# Designing a minibinder against a CinA family protein

The target is a CinA family protein from a Chloroflexota bacterium, or possibly one domain of it. Its binding site is an exposed strand edge flanked by helices. The binder is an 83-residue miniprotein.

Target sequence: MTADRPPTDEELDAAARRLGRQLVKRGWQMASAESCTGGLVGHTITQVPRASDHYLGGVVSYSDAVKEDLLDVPANLIDRVGAVSAEVAEAMTTGALARFPVARLALAVTGIAGPDGGSAEKPVGLTYIAAAIREGRAVVERHTWPHDRDGNKRASVLAGLDLATRLASDGA

Starting binder: SLENFVKLEKEVKEKFSIDEKNFNEELFEKVKKELRKIAEKYFPDAKEIKIEKEKNGIVVIIRMKNGILYIHRFKLSELRKLQ

The predicted pose of the binder on its target:
Amino acid sequence: MTADRPPTDEELDAAARRLGRQLVKRGWQMASAESCTGGLVGHTITQVPRASDHYLGGVVSYSDAVKEDLLDVPANLIDRVGAVSAEVAEAMTTGALARFPVARLALAVTGIAGPDGGSAEKPVGLTYIAAAIREGRAVVERHTWPHDRDGNKRASVLAGLDLATRLASDGA
Amino acid sequence: SLENFVKLEKEVKEKFSIDEKNFNEELFEKVKKELRKIAEKYFPDAKEIKIEKEKNGIVVIIRMKNGILYIHRFKLSELRKLQ
Repeated sequence: MTADRPPTDEELDAAARRLGRQLVKRGWQMASAESCTGGLVGHTITQVPRASDHYLGGVVSYSDAVKEDLLDVPANLIDRVGAVSAEVAEAMTTGALARFPVARLALAVTGIAGPDGGSAEKPVGLTYIAAAIREGRAVVERHTWPHDRDGNKRASVLAGLDLATRLASDGA
Repeated sequence: SLENFVKLEKEVKEKFSIDEKNFNEELFEKVKKELRKIAEKYFPDAKEIKIEKEKNGIVVIIRMKNGILYIHRFKLSELRKLQ
């Protein structure tokens, strides 16, 4: 019900601030691996003053080749299940943790923001969001957002920041 | 839920005492059976539970009907009892 419209800038900012407080509380730093969000995760996090205390940076792996080359996502995995998949989202978190060895947490997003690129099996709005704790648990969420291109990117960022916050909040 | 997955992880770490030198396919199959029982206890409604052997550990993957995936790659060092 309340998610029938895209998140506002204020909602994204609030989510980034919650994540930042939790990461600072734990003494953790994080990295991101983005695809369809195009850098919006990193932008949203870095809008918060002192984000450098908990955010190391990220990779915008927009193409399959960049996922393979920079995040070590196996090419045969992408061939079998596609880049928009739970398996690739998780692999992107593994790659981010390898590239950012100080990171305790990684957040990855891969999906189809639209208006094109969907299929019957993978509709526009389909997004996989993964968060992983180094040497710990990972969670992958599947969403199908009903918005326009910008709205689907914003929804993905909000859901990702909230997932990362939940992982950082639970005892590990 | 994430809370149930945290409970699963805790029970797994408390229950198993695995010597890395003796971790063969026979031991893995025994561990897999017990690990499946634990996973089914905390996730009786899971769509799929996968338990696979990796080079230095065991991965547990729980796929929920709503599309959420819970994953933990247990290193064998995590599965030794603390003194």

Every structure and binding effect described here is predicted by computation, not measured.

The binder's third strand pairs with target residues 136 to 142, while its first helix lies against target R137, R166 and D170. Each round makes substitutions in the working design, the best binder so far, and is compared with it.

## The pairing strand

Round 1. What follows from changing I to R at position 71, in the binder's third strand?

Prediction: Binding is strongly reduced. I71 packs against target E90 and A138. Arginine keeps the backbone hydrogen bond and packing with A138, forms a salt bridge to E90 and hydrogen-bonds to the target G136 backbone. These polar gains apparently cannot replace a branched hydrophobic side chain.

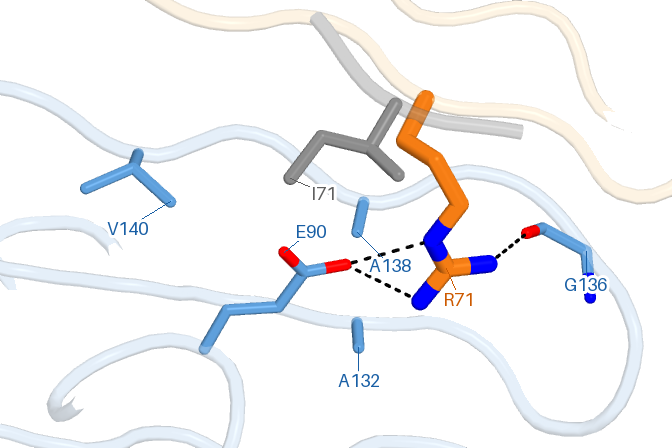
I to R at position 71 near target E90, G136 and A138, with the old side chain gray, the new one orange and target residues blue. Here and below, any dashes link polar atoms that lie close in one sampled model; the description keeps to bonds found in a majority of the models.

Round 2. What about I to A at position 71, with E to Q at position 78 in the third helix?

Prediction: The calculation heavily disfavors the pair. A71 retains the backbone bond to target A138 but loses its packing there and on E90, while Q78 gains a hydrogen bond to the target E135 backbone. Lost hydrophobic bulk is a plausible cause, though neither substitution is isolated.

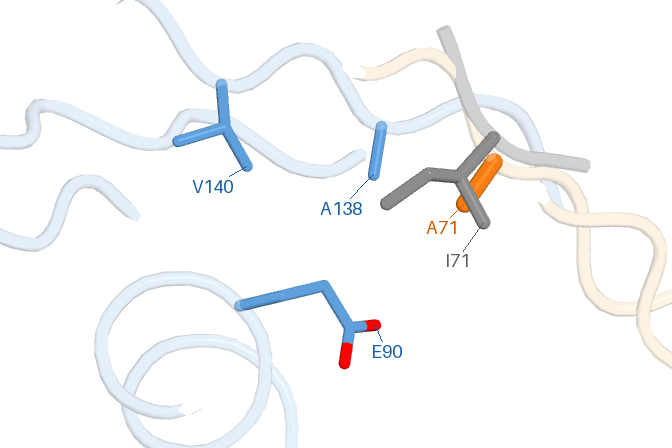
I to A at position 71 beside target E90, A138 and V140.

Round 3. How does I to K at position 71 fare alongside E to K at position 9, in the first helix?

Prediction: Affinity is much lower. The complex cannot be modelled reliably, so the new contacts are unknown. Lysine replaces both the packed isoleucine and the acid that pairs with target R137, and either change could be responsible.

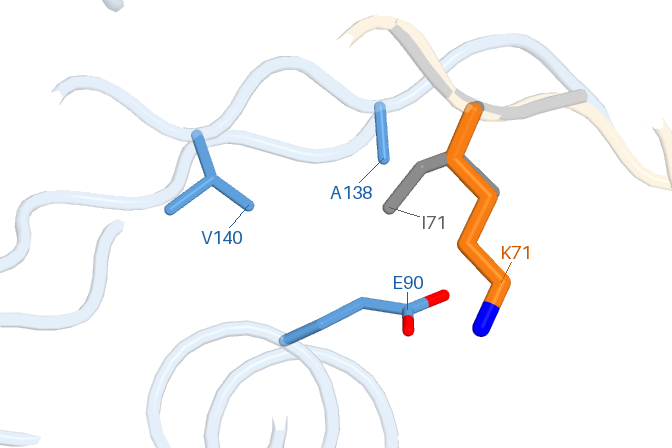
I to K at position 71, overlaid on the earlier pose near target E90, A138 and V140.

Round 4. Suppose the third strand takes I to A at position 68 and Y to K at position 70?

Prediction: This design is far inferior by the score. Position 68 stays at the fringe, and K70 lies against target V139 as Y70 does. However, binder E9 and H72 lose their packing on target R137 and G136. The aromatic ring may help seat the strand, but the pair's effects cannot be separated.

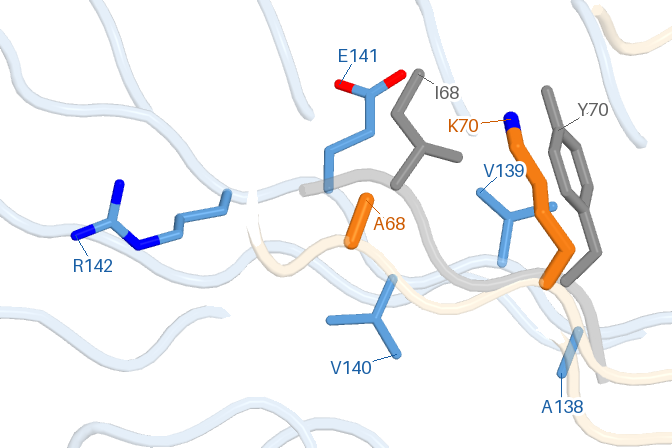
Y to K at position 70 and I to A at position 68, along target A138 to R142.

## The helices and the loop

Round 5. What happens with V to I at position 6, in the first helix, and E to L at position 29, in the second?

Prediction: Binding is improved. V6 only grazes target R137 and D170, whereas the larger I6 rests against R137. Binder L69 also gains packing on target A86. Position 29 makes no lasting target contact in either form. Better filling beside R137 is a reasonable inference, although L29 could contribute indirectly. Both substitutions enter the working design.

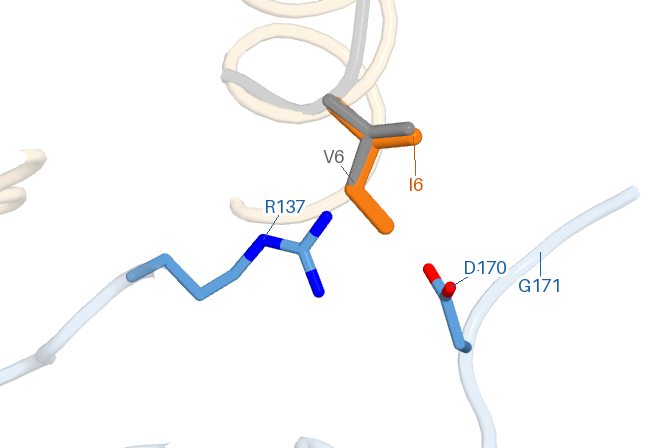
V to I at position 6 beside target R137, D170 and G171.

Round 6. Does N to D at position 66, in the loop before the third strand, matter?

Prediction: Binding is essentially unchanged. Both side chains merely brush target R142, and the added negative charge forms no salt bridge. N66 stays.

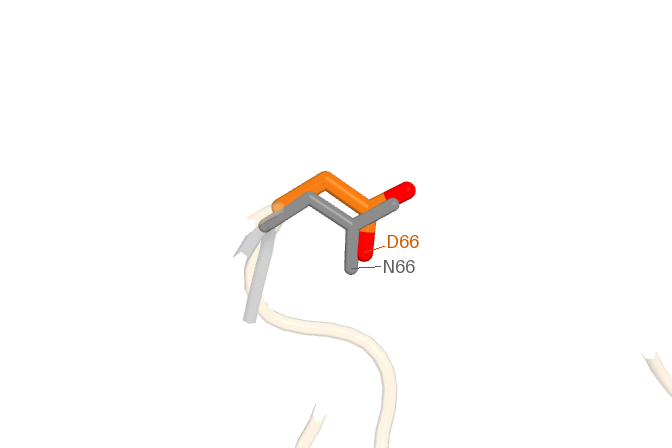
N to D at position 66, with no target residue near enough to draw.

Round 7. What is the effect of I to Q at position 6?

Prediction: Affinity falls sharply. Glutamine lies against target G171 instead of R137, and binder L69 loses its packing on target A86. This suggests that the spot suits a hydrophobic side chain, which can cover the nonpolar part of the arginine.

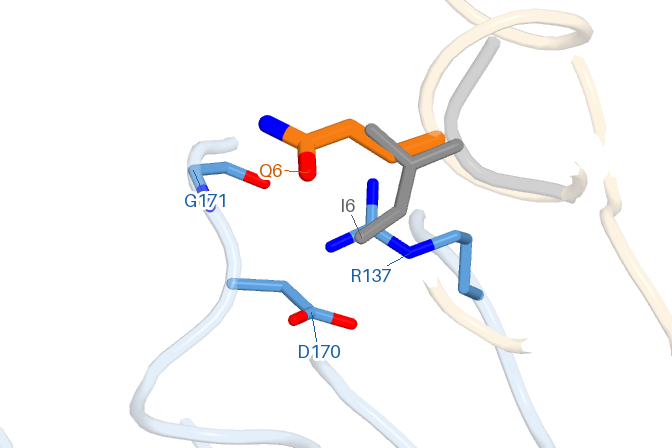
I to Q at position 6 near target R137, D170 and G171.

## The strand and its surroundings

Round 8. How do K to I at position 10, in the first helix, and I to Y at position 68 perform together?

Prediction: The calculation disfavors them. Tyrosine turns glancing contact into packing on target E141 and R142, while position 10 has no regular target partner before or after. The contacts do not explain the decline, which could come from either substitution.

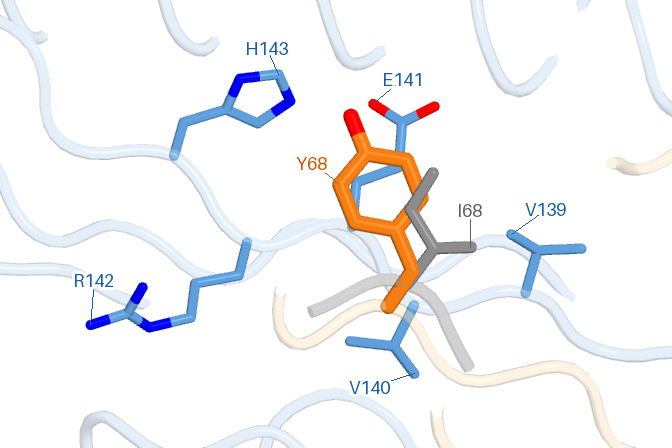
I to Y at position 68 alongside target V139 to H143.

Round 9. What does N to T at position 66 do?

Prediction: Affinity stays about level. Threonine, like asparagine and aspartate, only skims target R142, so this position seems tolerant of small polar residues. N66 is retained.

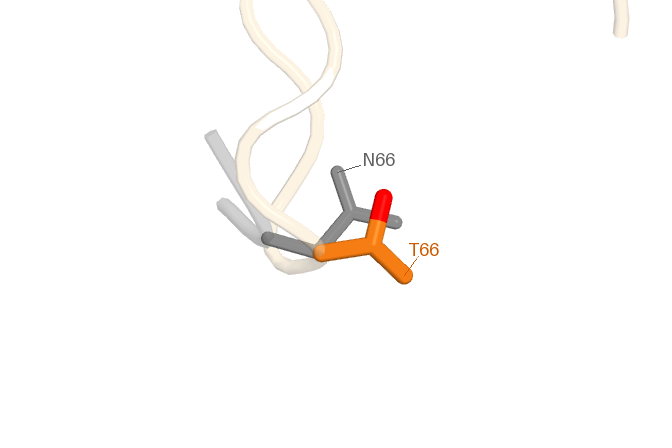
N to T at position 66, with no target residue in drawing range.

Round 10. What comes of R to L at position 73, in the third strand, with E to Q at position 78?

Prediction: Binding is greatly reduced. Leucine gives up the salt bridge to target E90 and finds no other partner, while position 78 remains marginal beside target E135. Binder H72 gains a hydrogen bond to the target R137 backbone, but L69 loses its packing on target A86. The missing charge pair is a likely cause, though Q78 may share responsibility.

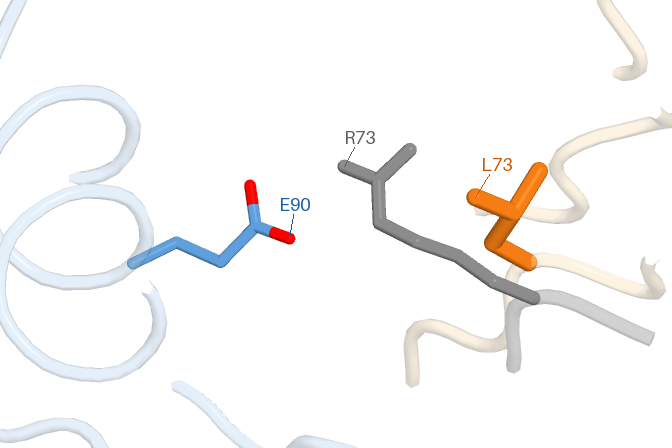
R to L at position 73 near target E90.

Round 11. And I to T at position 68, on its own?

Prediction: Affinity is higher. Both residues make only light contact with target V139, V140 and E141, so the contacts offer no explanation. Threonine suits strands and is more polar, which may help at an interface rim. T68 joins the working design.

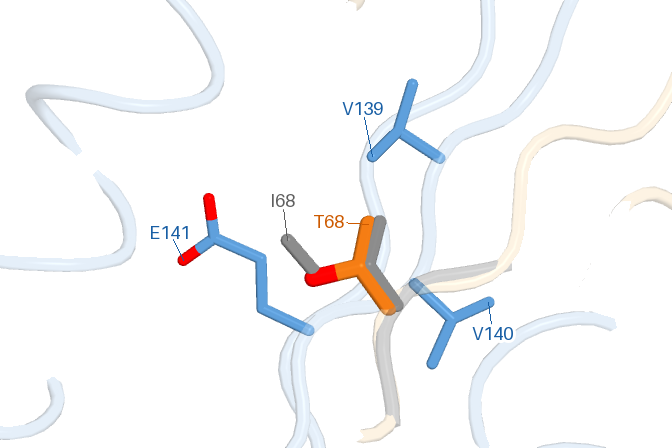
I to T at position 68 beside target V139, V140 and E141.

Round 12. What if E to S at position 9 accompanies H to Q at position 72, in the third strand?

Prediction: The result is far inferior by the score. The short, neutral S9 loses both the salt bridge and the packing on target R137. Q72 only grazes target G136 and R137, where histidine sits against G136. Either loss could matter.

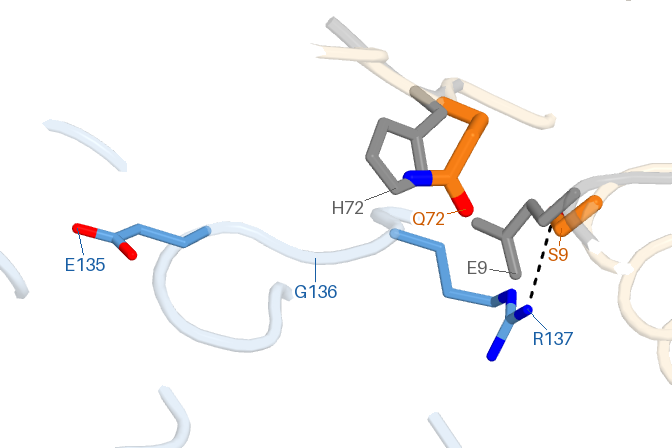
H to Q at position 72 and E to S at position 9, near target E135, G136 and R137.

Round 13. How does the binder respond to E to I at position 9 plus R to A at position 73?

Prediction: Affinity is far lower, and no dependable bound arrangement emerges. Neither new residue can form the salt bridge its predecessor makes, to target R137 and E90 respectively. Losing both may leave the binder poorly anchored.

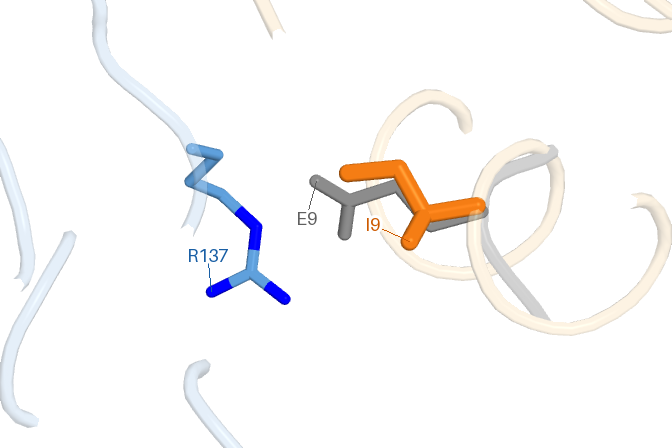
E to I at position 9, superimposed on the earlier pose beside target R137.

## The binder's body and the interface flanks

Round 14. What does E to R at position 54, in the first strand, bring?

Prediction: Binding is reduced. Neither residue touches the target consistently, so direct contacts do not account for this. The charge reversal might disturb the binder's fold or its approach to an arginine-rich site.

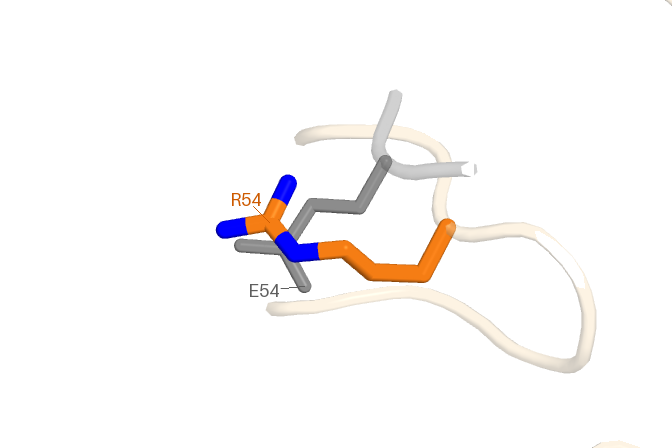
E to R at position 54, with no target residue close enough to show.

Round 15. How does L to F at position 69, in the third strand, compare?

Prediction: The calculation rates the two about equally. Phenylalanine preserves the packing on target A86 and V140 and the backbone hydrogen bond to V140. This nonpolar patch seems to accept either side chain, and L69 remains.

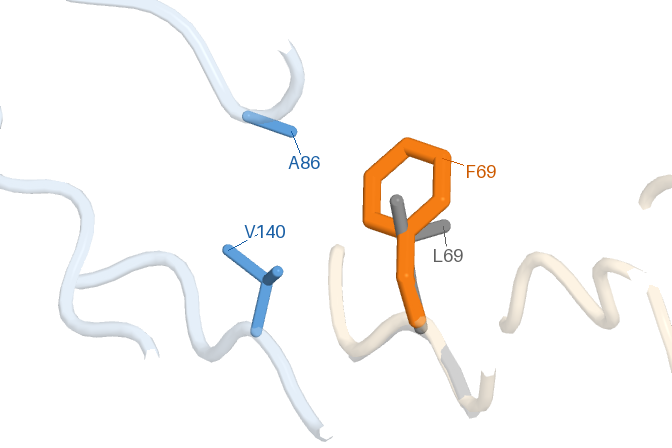
L to F at position 69 against target A86 and V140.

Round 16. What about L to F at position 8, in the first helix?

Prediction: Binding is virtually unchanged. Neither side chain has a persistent target contact, which probably explains the indifference. L8 is kept.

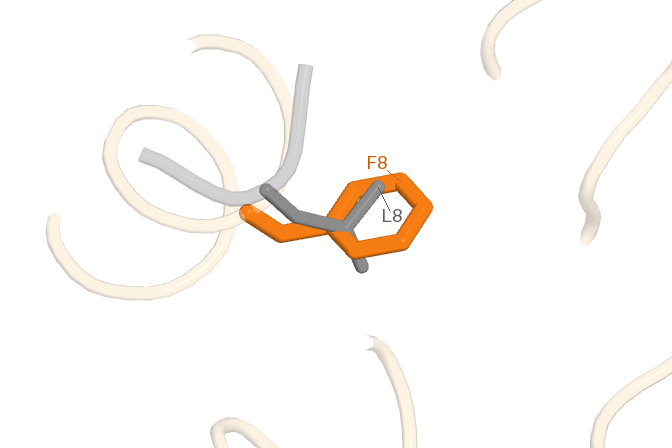
L to F at position 8, with no target residue near enough to appear.

Round 17. What results from combining E to S at position 9 with E to R at position 54?

Prediction: Binding is strongly reduced. S9 hydrogen-bonds to target R137 and binder H72 gains packing there, but the salt bridge is gone. R54 still has no stable target partner. The decline exceeds that from R54 alone, suggesting that serine is a poor replacement for E9.

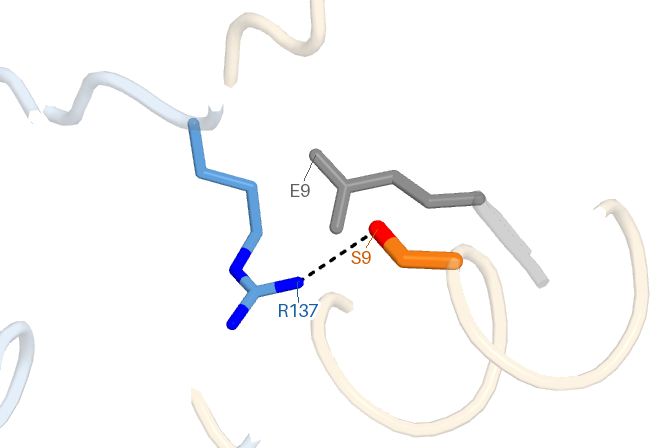
E to S at position 9 beside target R137.

## What the target wants

The best design overall comes from round 11. It carries V to I at position 6, E to L at position 29 and I to T at position 68. Its predicted binding is improved over the start, and its interface is modelled with confidence.

Final binder: SLENFIKLEKEVKEKFSIDEKNFNEELFLKVKKELRKIAEKYFPDAKEIKIEKEKNGIVVIIRMKNGTLYIHRFKLSELRKLQ

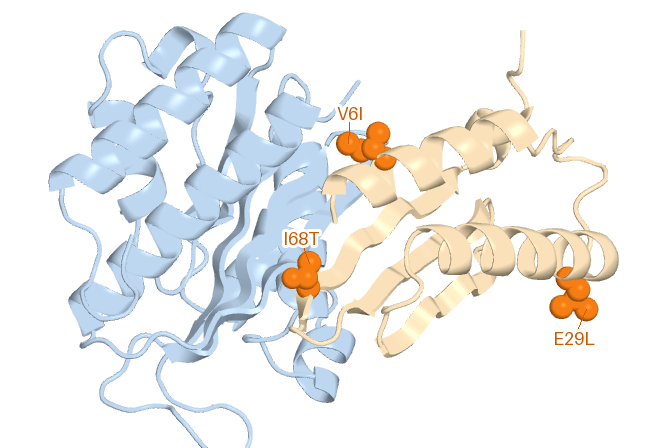
The final complex, with the target pale blue, the binder pale orange and side chains that differ from the start as orange spheres.

The predictions favor a binder strand that pairs with target V140 and A138 through the backbone at positions 69 and 71. Position 71 is best kept as isoleucine, packed on target A138 and E90, while position 69 accepts leucine or phenylalanine. Binder Y70 covers target V139, H72 meets G136 and R73 pairs with E90. These three appear worth keeping, although each is changed only alongside another substitution. At the rim, threonine is preferred at position 68.

On the binder's first helix, the favored arrangement surrounds target R137 with F5, a hydrophobic I6 and an acidic E9, while L2 rests on target R166 and L167.

The calculations argue against a charged or very small residue at binder position 71, glutamine at 6, arginine at 54, and giving up either salt bridge. Extra contacts alone do not ensure higher predicted affinity, especially when they displace hydrophobic packing.